# Shaping a nanobody against a cysteine methyltransferase

The starting design is a 115-residue nanobody that meets its target, a cysteine methyltransferase from an Actinomycetes bacterium, largely through CDR1 and CDR2. All structures and binding effects here come from computation, not experiment.

Target: MLDIIRSLREGEVVTYGDIAHDAGYPGLARHVGHLLASTNEALAWWRVVNSMGRLVPGSEAEQRALLAAEGVLCAGDRVRSANYGRFSSRS

Starting nanobody: QVQLVESGGALVQPGGSLRLSCAASGFIDNIQRMRWYRQAPGKEREWVAGMEVAENATSYEDSVKGRFTISRDDARNTVYLQMNSLKPEDTAVYYCNVKMSEDYWGQGTQVTVSS

Folding the sequences together gives this model.
Amino acid sequence: MLDIIRSLREGEVVTYGDIAHDAGYPGLARHVGHLLASTNEALAWWRVVNSMGRLVPGSEAEQRALLAAEGVLCAGDRVRSANYGRFSSRS
Amino acid sequence: QVQLVESGGALVQPGGSLRLSCAASGFIDNIQRMRWYRQAPGKEREWVAGMEVAENATSYEDSVKGRFTISRDDARNTVYLQMNSLKPEDTAVYYCNVKMSEDYWGQGTQVTVSS
């Protein structure tokens, strides 16, 4: 799971489920959330959202600001469009 | 054990500037994020500015963008918040937060913007 998160790049948005699936653990999306919360490694956590595009509860303003600097558009507490990943303009 | 100590809070006039400092001491390992929050009387604590070690990214709450600058001095284990063009609305207790494996918080420093 960590290697997949490390490979995320500027303007890319994925879901917790995407990371779990790509790591070979489909259905373990909550473990990705726990991993991001408990790791001692600096990771681009703001590039990960839930399956509905919702930002991290309690960190929405911070996450939105980080995403906006990468050209990712949000509407309220949801990602609207991103340059790469699940919320790219072609999805 | 990590301890954070904020300093630099003061009474200033509108339009003035202040620089807040947050000095970290103890066993410092793998800092992930450095942030400033603030809490005005009767309000919930709100995020003001952040610096992510991943990507070396800085971010700001909309009302302070262009006026506040977060920075760090790695040699001194210190995080700064430069506050320019201060407004009465900026009056609050300012808190430093540093995320390693756990979140660490300072005691807060009072900033008062009043004529």

Numbering is sequential along each chain, with no antibody scheme. The nanobody's CDR1 lies against the target's Thr39–Ala42 loop and Trp45. CDR2 covers target Trp45, Trp46, Arg47 and Leu66. Nanobody Arg35 pairs with target Glu62, and framework Trp47 rests on the same helix.

Each variant alters the baseline, the best design so far. Swapped residues are always the nanobody's, and the residues they contact are the target's.

## 1. Position 30

Asn30 in CDR1 only grazes Asn40. What follows from changing asparagine 30 to threonine?

The variant is a far poorer predicted binder, with no reliable pose. So faint a contact does not explain the loss.

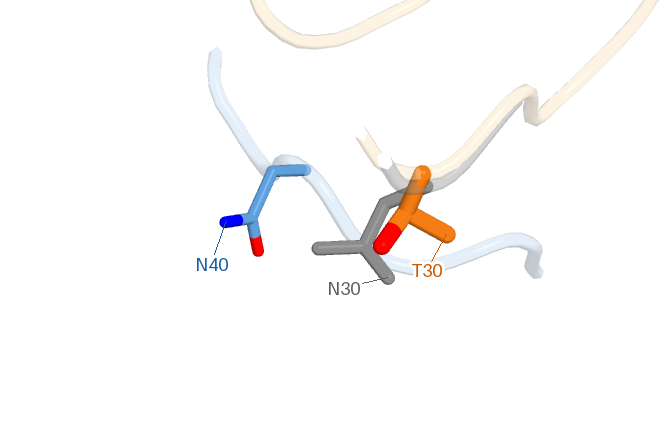
Asparagine 30 to threonine near Asn40, overlaid on the baseline pose, with the old side chain gray, the new orange and target residues blue. Dashes in these pictures mark polar contacts in a single prediction; the discussion ignores those that don't recur across predictions.

## 2. Positions 30 and 52

Glu52 in CDR2 hydrogen-bonds to Trp45 and lies against Trp45, Trp46 and Leu66, near the like-charged Glu62. What about glutamate 52 to aspartate, with asparagine 30 to leucine?

Predicted binding diminishes sharply, and no convincing pose emerges. The shorter aspartate may not reach Trp45, though either swap could be responsible.

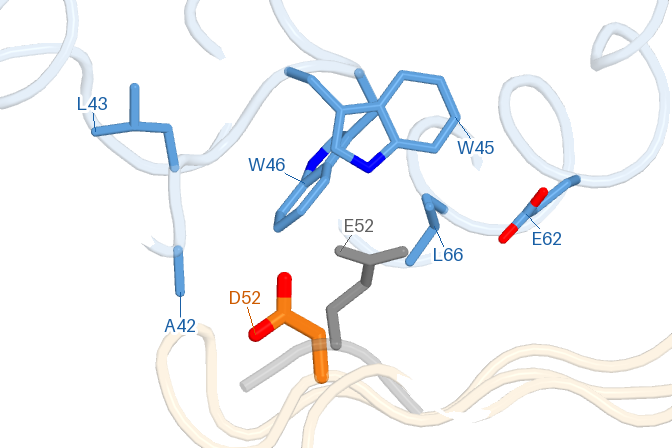
Glutamate 52 to aspartate, overlaid on the baseline pose near Trp45, Trp46, Glu62 and Leu66.

## 3. Position 57

Ala57 in CDR2 just brushes Leu66. How does alanine 57 to lysine fare?

It is predicted to boost binding and joins the baseline. Lys57 forms salt bridges with Glu10 and Glu70 and rests on Trp46, which probably outweighs repulsion from target Arg47.

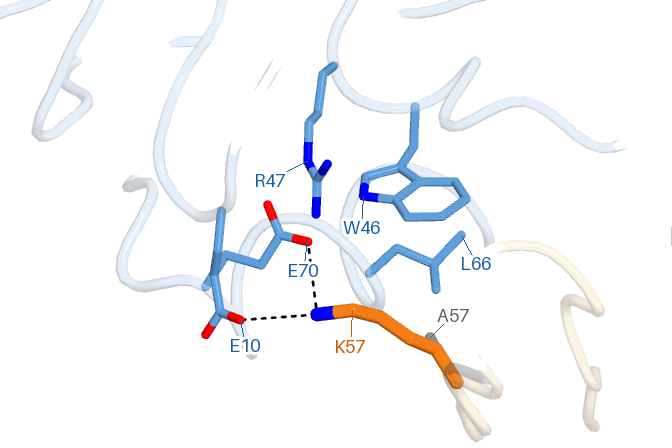
Alanine 57 to lysine, with Glu10, Trp46, Arg47 and Glu70.

## 4. Positions 55 and 99

Glu55 forms a salt bridge with Arg47 but sits near Glu70, while Lys99 in CDR3 skims Ala37. What comes of glutamate 55 to alanine plus lysine 99 to glutamine?

The pair is predicted to be strongly deleterious. Ala55 touches Trp46, and Gln99 makes no lasting contact. The lost salt bridge is a plausible but untested cause.

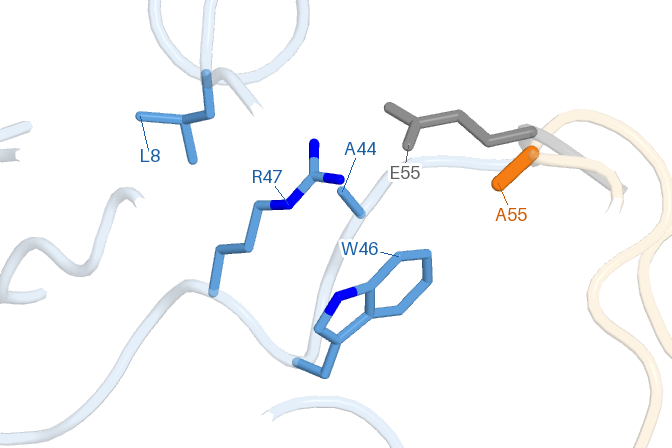
Glutamate 55 to alanine, with Trp46 and Arg47.

## 5. Positions 33 and 99

Arg33 in CDR1 leans on Trp45, and Lys99 skims Ala37. What if we change arginine 33 to glutamate and lysine 99 to alanine?

This is a much poorer predicted binder, without a dependable pose. Target Glu62 might repel the new acid, but the swaps cannot be separated.

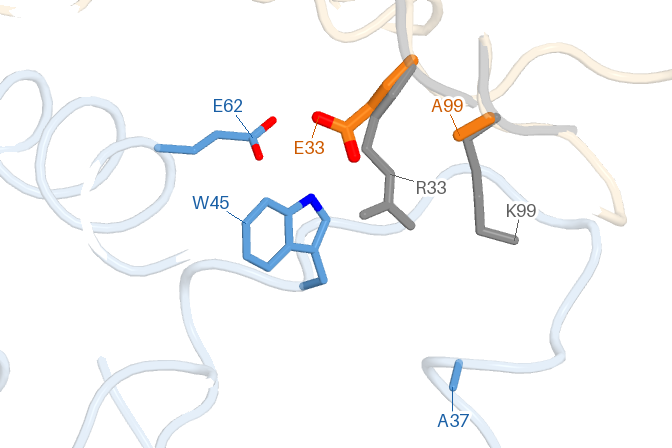
Arginine 33 to glutamate and lysine 99 to alanine, overlaid on the baseline pose near Ala37, Trp45 and Glu62.

## 6. Positions 30 and 33

With Asn30 grazing Asn40 and Arg33 on Trp45, how do asparagine 30 to leucine and arginine 33 to aspartate perform?

They are predicted to diminish binding greatly, leaving the pose uncertain. An acid near Glu62 is again suspect, but so is Leu30, shared with variant 2.

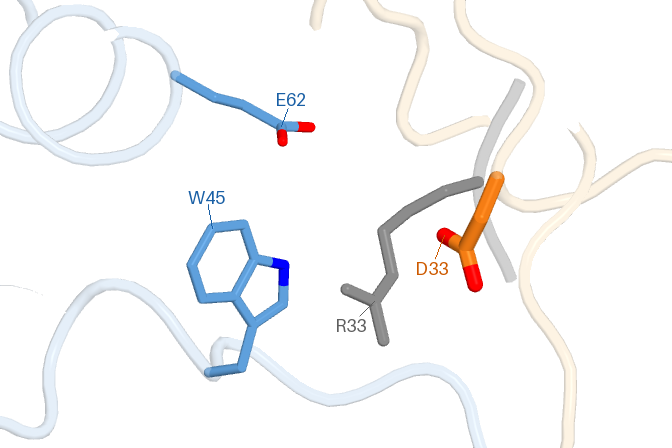
Arginine 33 to aspartate, overlaid on the baseline pose near Trp45 and Glu62.

## 7. Position 32

Gln32 hydrogen-bonds to the Thr39 backbone and lies along Asn40, Glu41 and Ala42. What does glutamine 32 to asparagine do?

The swap is predicted to be neutral, so Gln32 stays. Asn32 bonds to the backbones of Asn40 and Ala42 instead, suggesting that this loop accommodates either amide.

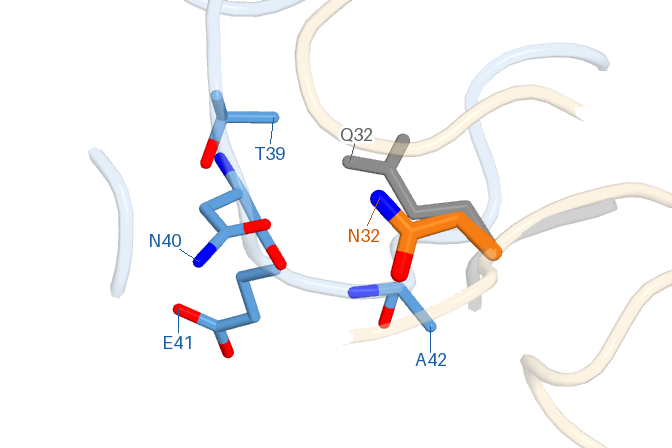
Glutamine 32 to asparagine, beside the Thr39–Ala42 loop.

## 8. Position 52

Glu52 bonds to Trp45 amid hydrophobic neighbors and close to Glu62. What is the effect of glutamate 52 to leucine?

It is predicted to be severely deleterious. Leu52 keeps Trp46 and Leu66 but loses Trp45, while nanobody Val53 and Ala54 lose contact with Ala42. The hydrogen bond probably helps seat CDR2.

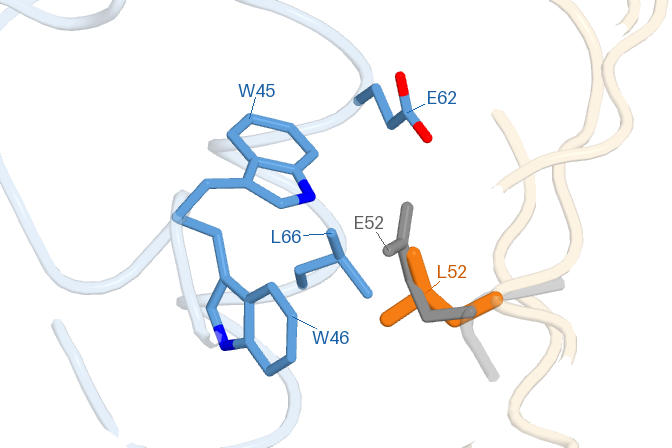
Glutamate 52 to leucine, with Trp45, Trp46, Glu62 and Leu66.

## 9. Positions 33 and 57

Arg33 touches Trp45, and Lys57 bridges Glu10 and Glu70. How about arginine 33 to lysine with lysine 57 to tyrosine?

A far poorer predicted binder results, with no trustworthy pose. Tyrosine cannot form those salt bridges and may crowd the site, although Lys33 could contribute.

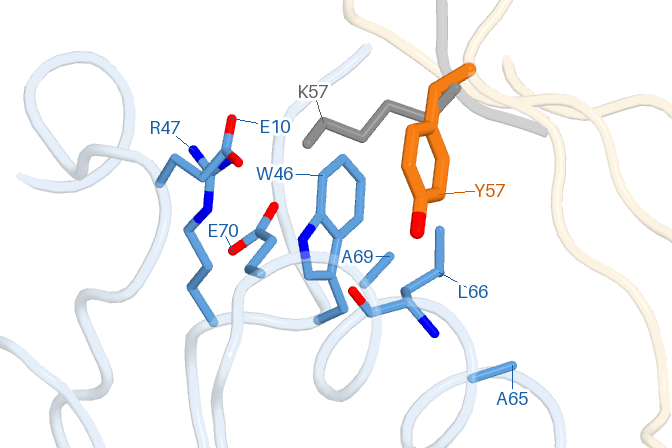
Lysine 57 to tyrosine, overlaid on the baseline pose near Glu10, Trp46 and Glu70.

## 10. Positions 33 and 54

Arg33 rests on Trp45, and Ala54 on Ala42, Leu43 and Trp46. Where do arginine 33 to serine and alanine 54 to arginine lead?

The variant is a better predicted binder and becomes the baseline. Ser33 hardly reaches Trp45. Arg54 keeps alanine's contacts, adds Ala44 and hydrogen-bonds to the Arg6 backbone, so its reach may explain the gain.

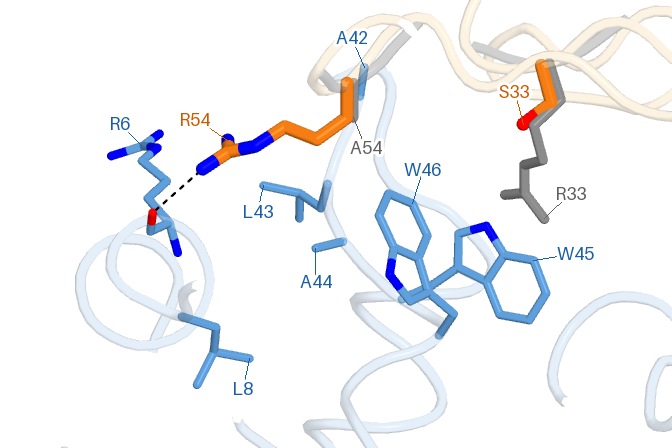
Alanine 54 to arginine and arginine 33 to serine, with Arg6, Ala42, Ala44, Trp45 and Trp46.

## 11. Position 33

Ser33 makes only glancing contact with Trp45. What happens on reverting serine 33 to arginine?

Predicted binding is essentially unchanged, and Ser33 remains. Arginine regains the Trp45 contact without evident benefit, which points to Arg54 as the source of the previous gain.

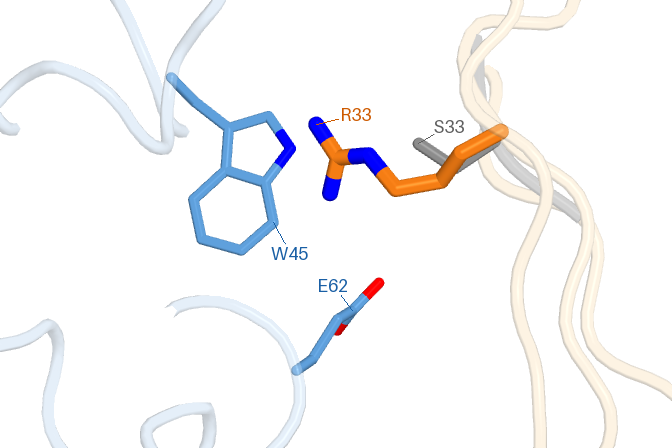
Serine 33 to arginine, with Trp45 and Glu62.

## 12. Positions 30 and 53

Asn30 grazes Asn40, and Val53 sits against Ala42. What do asparagine 30 to valine and valine 53 to serine bring?

Together they are predicted to be beneficial, and both are kept. Val30 brushes Asn40 and Ala42, while Ser53 scarcely touches Ala42. These contacts explain neither the gain nor why threonine fared so differently at position 30.

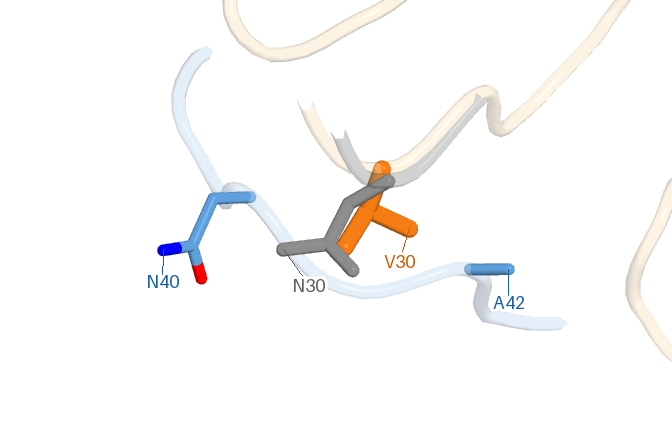
Asparagine 30 to valine, with Asn40 and Ala42.

## 13. Positions 53 and 54

Ser53 brushes Ala42, while Arg54 spans Ala42–Ala44, Trp46 and the Arg6 backbone. What about serine 53 to valine and arginine 54 to alanine?

These reversions are predicted to diminish binding. Val53 settles back on Ala42, but Ala54 misses Arg6 and Ala44, consistent with arginine's reach mattering.

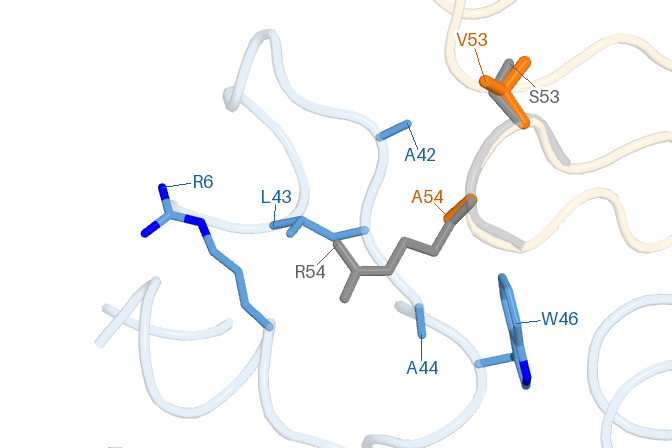
Arginine 54 to alanine and serine 53 to valine, with Arg6, Ala42, Ala44 and Trp46.

## 14. Positions 57 and 100

Lys57 engages Glu10, Glu70 and Trp46, and Met100 in CDR3 grazes Thr39. How do lysine 57 to isoleucine and methionine 100 to threonine compare?

The variant is a poorer predicted binder. Thr100 still grazes Thr39 and Ile57 retains Trp46, leaving the lost salt bridges as the likelier cause.

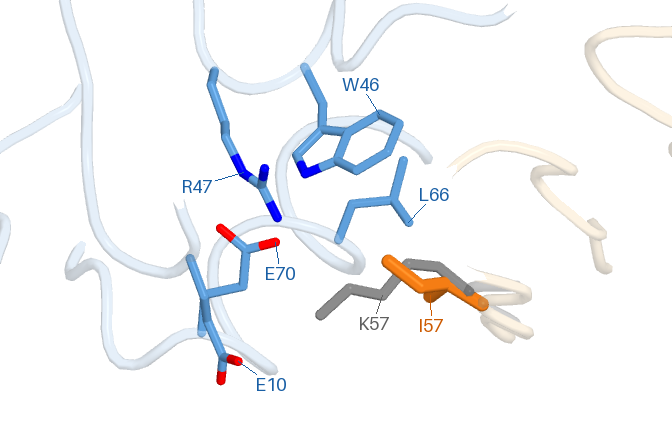
Lysine 57 to isoleucine, with Glu10, Trp46 and Glu70.

## 15. Positions 52 and 57

Glu52 bonds to Trp45, and Lys57 pairs with Glu10 and Glu70. What results from glutamate 52 to leucine with lysine 57 to arginine?

The combination is predicted to be highly deleterious. Arg57 preserves both salt bridges, but Leu52 again loses Trp45. Leucine alone was similarly costly in variant 8, so arginine need not be at fault.

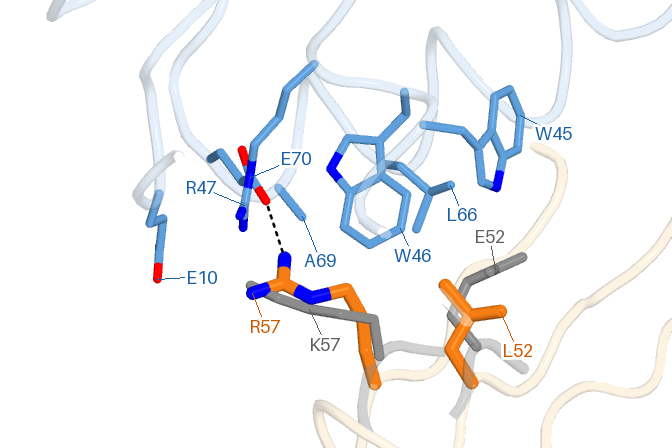
Lysine 57 to arginine and glutamate 52 to leucine, with Glu10, Trp45, Trp46 and Glu70.

## 16. Positions 53 and 59

Ser53 brushes Ala42, and Ser59 in CDR2 contacts Leu66. What follows serine 53 to aspartate and serine 59 to isoleucine?

They are predicted to diminish binding. Asp53 barely meets Ala42, and Ile59 adds Ala65, but nanobody Lys57 loses its bridge to Glu10. Either swap may have displaced it.

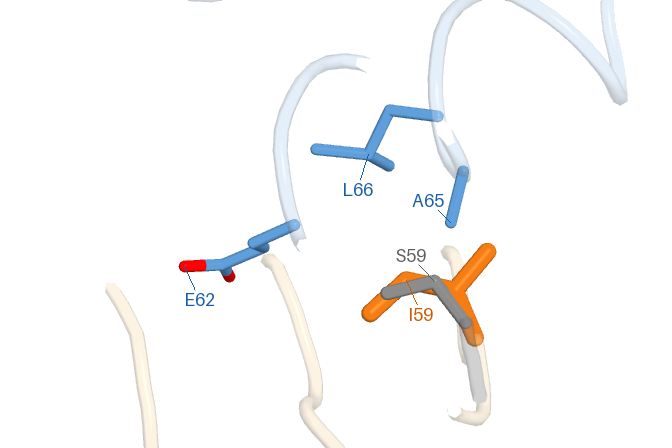
Serine 59 to isoleucine, with Glu62, Ala65 and Leu66.

## What the predictions favor

Variant 12 is best overall, a far better predicted binder than the start, with a confidently modelled interface. It carries Val30, Ser33, Ser53, Arg54 and Lys57.

Final nanobody: QVQLVESGGALVQPGGSLRLSCAASGFIDVIQSMRWYRQAPGKEREWVAGMESRENKTSYEDSVKGRFTISRDDARNTVYLQMNSLKPEDTAVYYCNVKMSEDYWGQGTQVTVSS

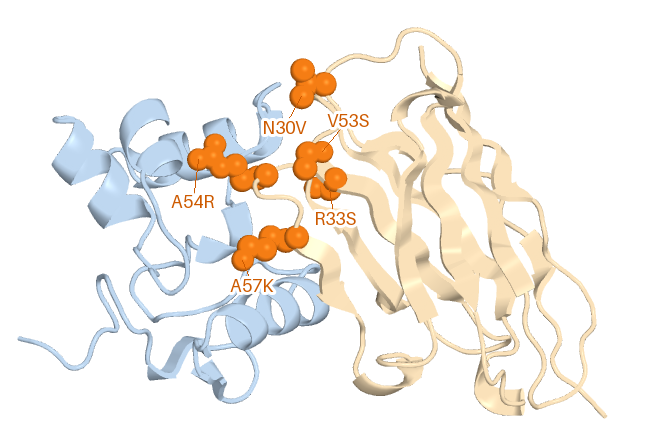
The final complex, with the target pale blue, the nanobody pale orange and changed side chains as orange spheres.

The predictions favor a CDR2 with long, charged side chains: Glu52 bonding to target Trp45, Arg54 reaching the target's Arg6 backbone, Lys57 bridging target Glu10 and Glu70, and probably Glu55 pairing with target Arg47. Around it, an amide at nanobody position 32 holds the target's Thr39–Ala42 loop, while nanobody Arg35 and Trp47, never varied, meet the helix bearing target Glu62. Position 33 accepts serine or arginine.

The predictions most clearly disfavor leucine at nanobody position 52 and threonine at 30. On the weaker evidence of paired swaps, they also argue against aspartate at 52, leucine at 30, acids at 33, uncharged residues at 57 and replacing Lys99.